Q: What are the two sequences?

A: The target is the TIR-like domain-containing Thoeris protein ThsB from Methanobacteriales, possibly just one domain of it: MFQEDEIIYHLFISHNGEGDEEYLTFIQRLIEARNFEWEDHGIPGKNSSEDLRKQIEPAEVVIILAGLYARHHDLIQEQVNIALKLGKPMVLIRPYGMEEVPEELEKISSGVVGWNRVCIVERIQESLEEE

The starting binder is a nanobody: EVQLVESGGGTVQPGGSLRLSCEVSGTTLPIFMMGWDRQAPGKQRELVATIFSNGITFYADSVKGRFAISRDKDKNTVYLEMNNLKPEDTAVYYCDVLLGSETGITRRSSWGQGTQVTVSS

In silico complex, binder last:
């Protein structure tokens, strides 16, 4: 079966550094998904405003890891602000280990989802259809 | 073009061990993640183990404590050490890779033919 008929989802996944466990766990969940082709335009470690804009601009959906937001507020807030300015739909992922999601971030998101891979994929697909 | 060549499969008795290897060729792009999938007859493909470029690993629950993933520091070969093999580990094992670039990270399906592992009781 050729992959040419499948949709490739262009994502930006919020990041802080190459070794962040929450980011890598999220990548692992996407890899586990079947029949879901994607490209993450994020480049962990490239954090200048210009770098982030270049990473977010090609994305169709922006994924915000709320746990990373809690731990690296200013950097992730900048990523959120760029996504809002560019009109990108945002999917918010609950912190790993069941922390609450900040209300202000939830209000601007297309939806909030936990760490179940099926729910993550469905929320991403739904966010593209809503716009 | 990127090529993945899996090897090291075979037939073993329950409790036996095998070591799989996968060589990635045809690319100069950095490898962000390498991993192993498997597919048993009549079942869906499942992810078995992954190793990221920084050395962090993940395992499916069914293989934790029995399988170990590792990679060559020169980064084009990944290994799966499989110990205490069980009949339910019988499957074709496929190598998986995420390539990095200046434009992002792309999930790709396995490109190789896989390597057969058979655990006969």
């Amino acid at each position: 079966m050729f992959q040419e008929d499948e949709i490739i989802y262009h994502l930006f996944i919020s990041h802080n550094g190459e070794g962040d466990e929450e980011y890598l766990t999220f990548i692992q969940r996407l890899i586990e998904a079947r029949n879901f082709e994607w490209e993450d335009h994020g480049i962990p470690g490239k954090n200048s405003s210009e770098d982030l804009r270049k990473q977010i601009e090609p994305a169709e959906v922006v994924i915000i890891l709320a746990g990373l937001y809690a731990r690296h507020h200013d950097l992730i807030q900048e990523q959120v602000n760029i996504a809002l300015k560019l009109g990108k739909p945002m999917v918010l992922i609950r912190p790993y280990g069941m922390e609450e999601v900040p209300e202000e971030l939830e209000k601007i998101s297309s939806g909030v989802v936990g760490w179940n891979r099926v729910c993550i994929v469905e929320r991403i697909q739904e966010s593209l259809e809503e716009e | 073009e990127v090529q993945l060549v899996e090897s090291g499969g075979g037939t073993v008795q329950p409790g036996g061990s095998l070591r799989l290897s996968c060589e990635v060729s045809g690319t100069t792009l950095p490898i962000f993640m390498m991993g192993w999938d498997r597919q048993a007859p009549g079942k869906q493909r499942e992810l078995v183990a992954t190793i990221f470029s920084n050395g962090i690993t993940f395992y499916a629950d069914s293989v934790k404590g029995r399988f170990a993933i590792s990679r060559d520091k020169d980064k084009n070969t990944v290994y799966l050490e499989m110990n205490n093999l069980k009949p339910e580990d019988t499957a074709v094992y496929y190598c998986d890779v995420l390539l990095g670039s200046e434009t992002g990270i792309t999930r790709r399906s396995s490109w190789g033919q896989g390597t057969q592992v058979t655990v006969s009781s």

Q: Where do they meet?

A: The nanobody's CDR1, CDR2 and framework L47 cover a target helix bearing L24, I27, Q28 and I31. CDR3 runs alongside the target strand from E37 to D40. Numbering is sequential along each chain, not an antibody scheme. All structures and outcomes here are predictions from a modelled interface, not measurements.

Q: The first step is I105V in CDR3, where the isoleucine makes a backbone hydrogen bond with target D40. What happens?

A: It ranks about the same, so the starting design remains the baseline, the best so far. Valine keeps the bond, which involves only main-chain atoms.

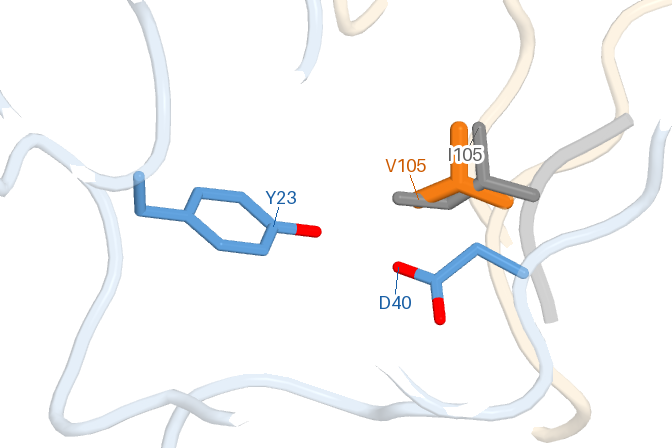
I105V near target Y23 and D40, with the old side chain gray, the new one orange and target residues blue. In every panel, a dashed line is a polar contact in that particular model; the discussion ignores those that don't recur across predictions.

Q: And I105S, putting a polar residue at that same backbone bond?

A: It is predicted to be tolerated, without gain. The bond to target D40 survives, although binder L98 loses contact with target I31, and binder R107 stops resting against target W38. The side chain at 105 seems to matter little.

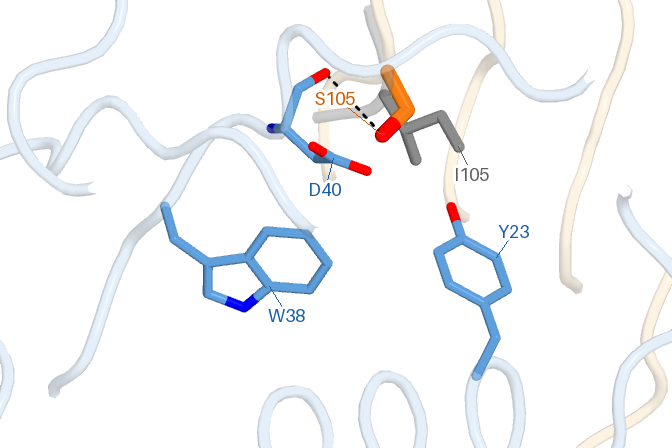
I105S with target Y23, W38 and D40.

Q: Next come F52M and N54Y together in CDR2. F52 lies against target L24 and I27, while N54 grazes target E18, G19 and L24.

A: The pair ranks far worse. The binder can no longer be placed reliably, so there are no new contacts to read. Losing the ring may matter, but this step cannot separate the mutations.

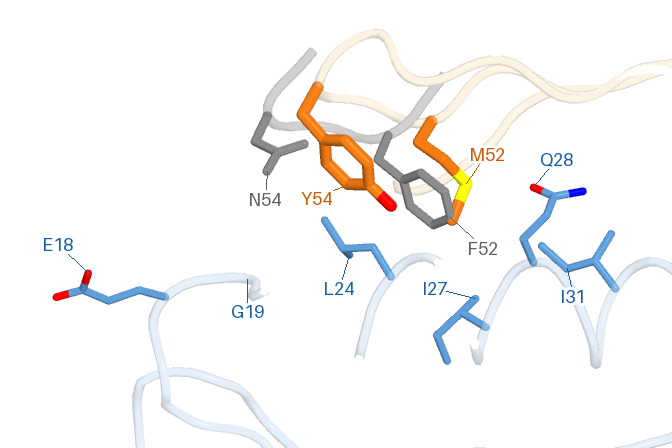
F52M and N54Y with target E18, G19, L24, I27, Q28 and I31.

Q: What about R107W in CDR3? The arginine leans on target I31 and W38 and hydrogen-bonds to the backbone of each.

A: The ranking holds steady. Tryptophan covers both residues and keeps the backbone pairing with W38, but the bond to I31 goes, as does binder L98's contact there. The positive charge appears dispensable.

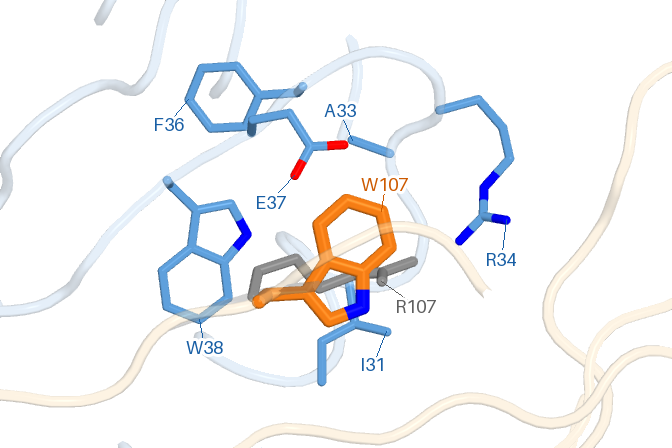
R107W with target I31, A33, R34, F36, E37 and W38.

Q: F58V changes a CDR2 ring that spans target L24, T25 and Q28. How does it fare?

A: The modelled interface deteriorates. Valine reaches only Q28, probably being too short to cover this stretch of helix.

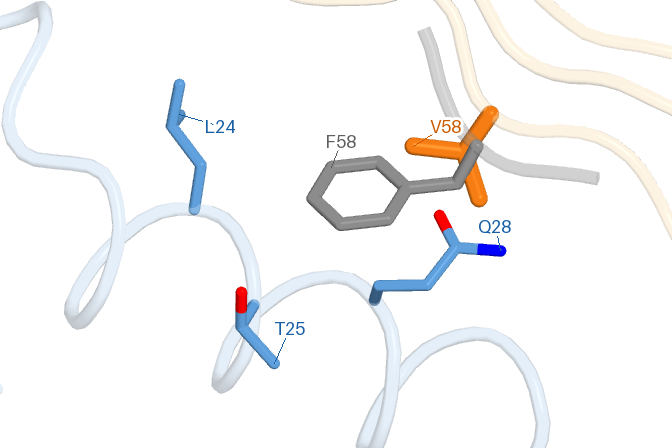
F58V with target L24, T25 and Q28.

Q: What if R107H replaces the arginine lying on target I31 and W38?

A: It ranks level with the baseline. Histidine gives up I31, keeps its packing and backbone pairing with W38, and hydrogen-bonds to target E37 and W38. Binder R108 also meets target I8. These gains and losses may cancel.

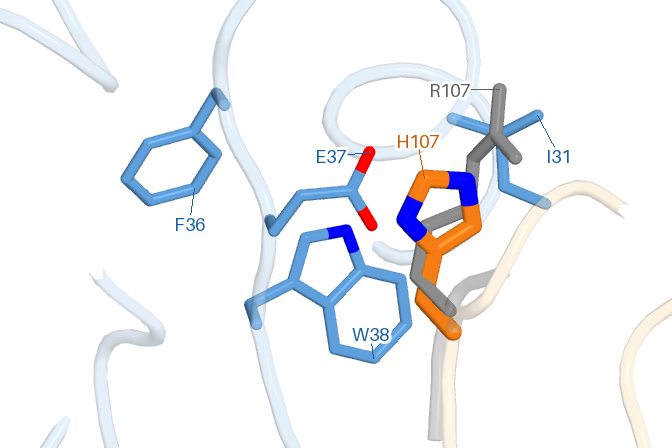
R107H with target I31, F36, E37 and W38.

Q: And E102F, at a CDR3 glutamate that only brushes target I43?

A: The ranking hardly moves. Phenylalanine finds no lasting partner, and binder R107 loses its packing against target W38. A hydrophobic ring presumably offers little without a surface to cover.

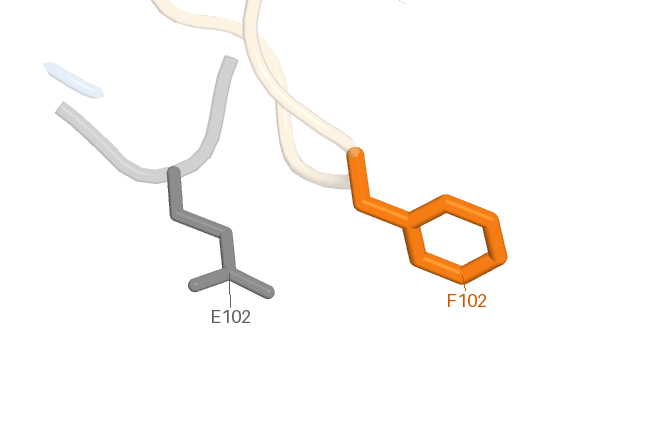
E102F, with the old binder laid onto the new pose and no target residue close enough to draw.

Q: How does F52V do, replacing the ring over target L24 and I27?

A: It is predicted to be damaging. Valine holds L24 but loses I27. Binder M33 picks up I27 and binder L47 meets target Q28, apparently without making up for the ring.

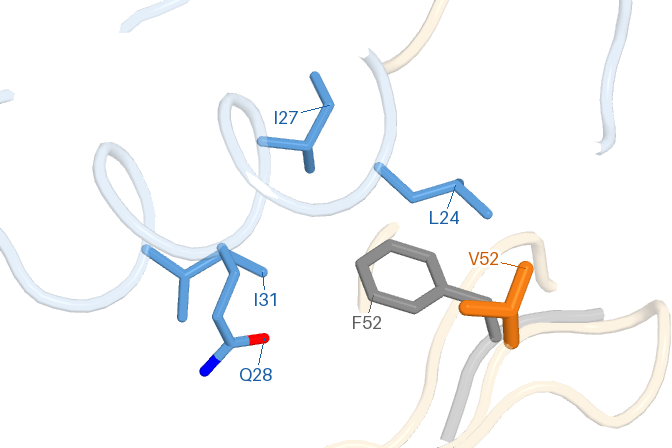
F52V with target L24, I27, Q28 and I31.

Q: Next door is S53Y, where the serine makes glancing contact with target E18.

A: This ranks better and becomes the baseline. Tyrosine hydrogen-bonds to the backbone of target G19, though binder R107 loses its bond to target I31. The longer side chain likely anchors CDR2 to a loop that serine scarcely reaches.

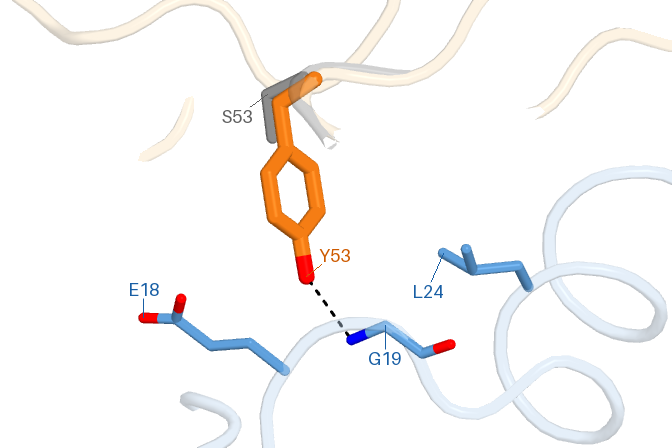
S53Y with target E18, G19 and L24.

Q: On that baseline, what does F52L do to the contact with target L24 and I27?

A: It ranks far worse, and no dependable binding pose emerges. With every replacement here faring poorly, the flat aromatic shape seems to matter beyond hydrophobicity. The contacts do not explain why leucine costs more than valine.

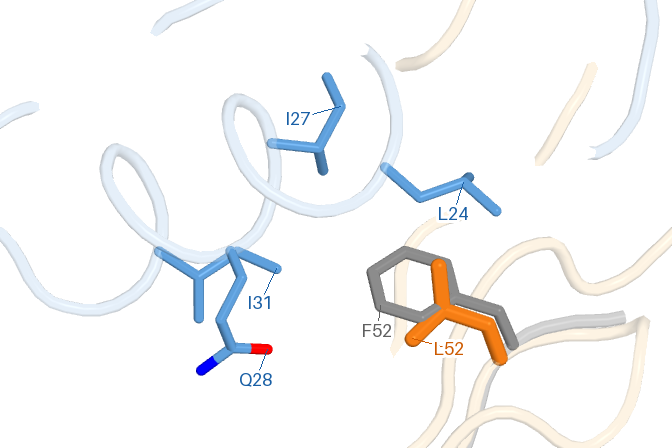
F52L with target L24, I27, Q28 and I31.

Q: And I56R in CDR2, where isoleucine now just skims target E21 and L24?

A: The modelled interface improves, and the mutation joins S53Y in the baseline. Arginine lies against both residues and forms a salt bridge with E21. Its long aliphatic stem and positive tip plausibly suit a spot where a leucine neighbours an acid.

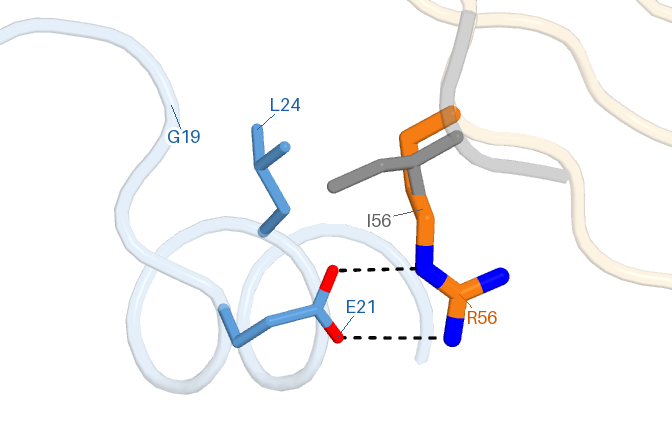
I56R with target G19, E21 and L24.

Q: F58Y adds a hydroxyl to the ring, which in this baseline rests on target T25 and Q28. What follows?

A: It is predicted to be severely damaging. Tyrosine retains only Q28. Binder T50 stops packing against Q28, and binder T103 loses its backbone bond to target H41. The hydroxyl may fit poorly and shift the binder.

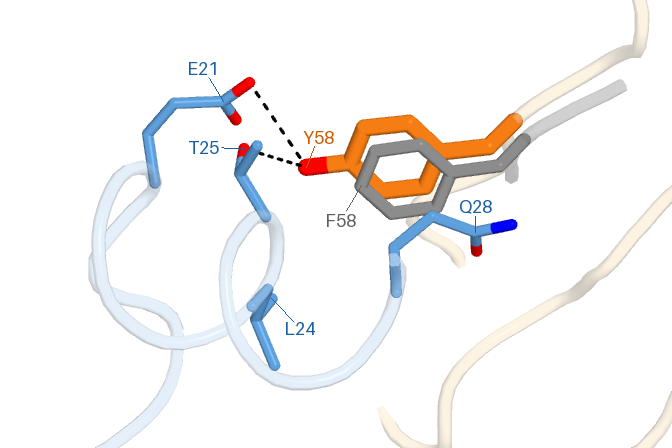
F58Y with target E21, L24, T25 and Q28.

Q: What about D96W with S110K in CDR3? D96 lightly touches target I31, and S110 has no consistent partner.

A: Together they rank worse. Tryptophan settles against I31, lysine stays unengaged, and binder R56 gains a hydrogen bond to target T25. Those contacts do not account for the decline, and neither mutation can be singled out.

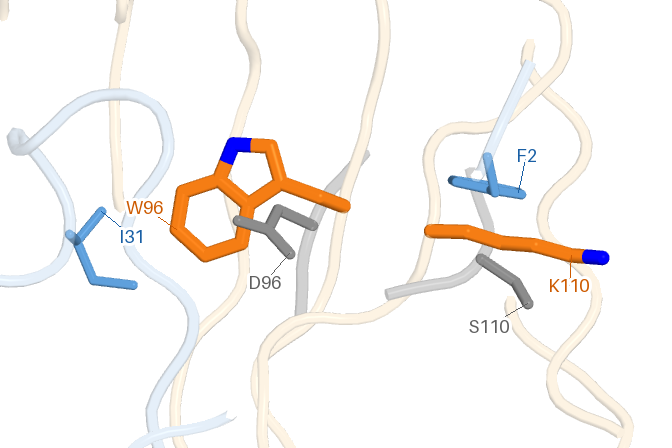
D96W and S110K with target F2 and I31.

Q: And F58N, a small amide in place of the ring on target T25 and Q28?

A: The modelled interface deteriorates sharply. Asparagine keeps only Q28. Binder R56 bonds to T25, and binder R107 gains a salt bridge to target E37 and backbone pairing with target W38, to no avail. Taken with valine and tyrosine, this suggests that position 58 needs a side chain both large and nonpolar.

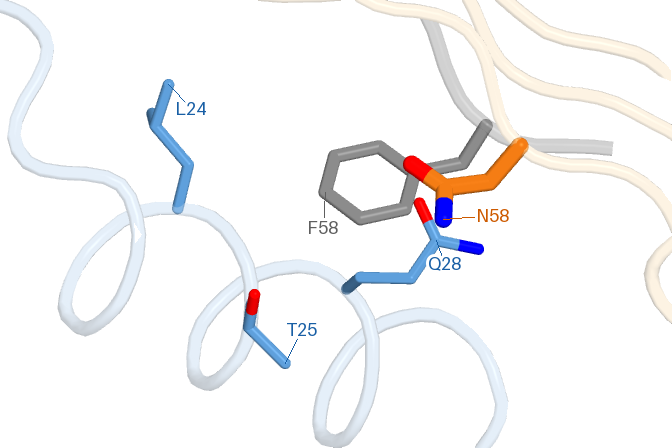
F58N with target L24, T25 and Q28.

Q: G100L and T106S come together in CDR3. G100 has no stable target contact, and T106 sits against target E39.

A: The pair is predicted to be advantageous, and both are carried forward. Leucine grazes target I43, while serine stays against E39. Such modest contact changes leave the gain largely unexplained. The loop's shape may be involved, but neither mutation is tested alone.

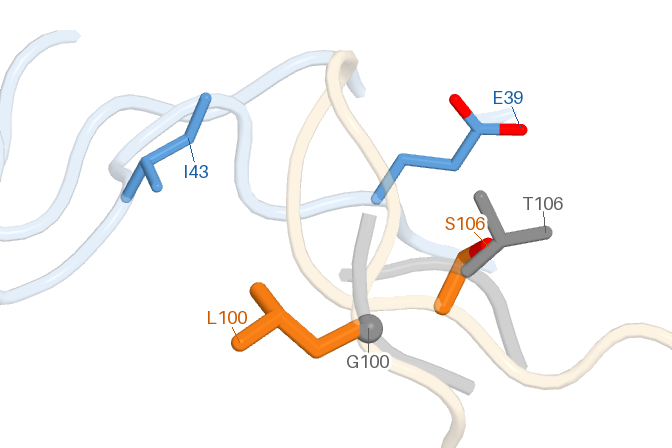
G100L and T106S with target E39 and I43.

Q: What does M33Q do in CDR1, where methionine contacts target I31?

A: It ranks about the same and is not kept. Glutamine, similar in length, still meets I31. Binder F52 gains target Q28, while binder F32 loses target L24.

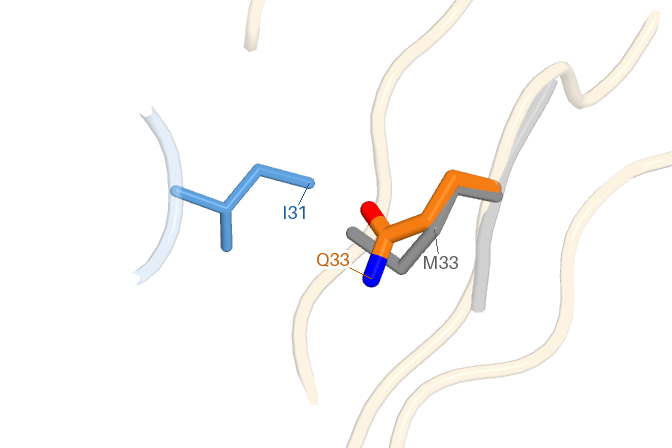
M33Q with target I31.

Q: Which design is best overall?

A: The one carrying S53Y, I56R, G100L and T106S. It ranks far better than the start, and its interface is predicted with confidence: EVQLVESGGGTVQPGGSLRLSCEVSGTTLPIFMMGWDRQAPGKQRELVATIFYNGRTFYADSVKGRFAISRDKDKNTVYLEMNNLKPEDTAVYYCDVLLLSETGISRRSSWGQGTQVTVSS

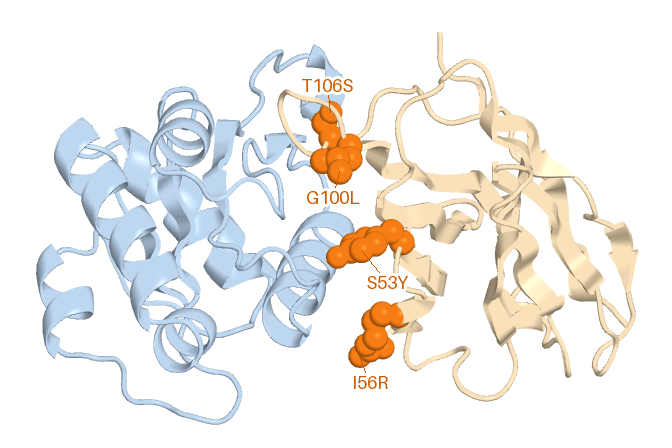
The whole final complex, with the target pale blue, the binder pale orange and side chains that differ from the start as orange spheres.

Q: So what does this target want from a binder?

A: The predictions favor phenylalanine at binder positions 52 and 58, covering target L24, T25, I27 and Q28. Binder F32, M33, L47 and L98 extend that cover along the helix, and T50 hydrogen-bonds to target Q28. At the rim, they favor long side chains with polar tips: binder Y53 for the backbone of target G19, and R56 for the charge of target E21.

CDR3 makes backbone bonds to target D40 and H41. It tolerates the substitutions tried at 102, 105 and 107, and ranks better with L100 and S106 together. The changes to avoid, by these predictions, are aliphatic replacements at 52, a smaller or more polar residue at 58, even tyrosine, and the combination of D96W with S110K.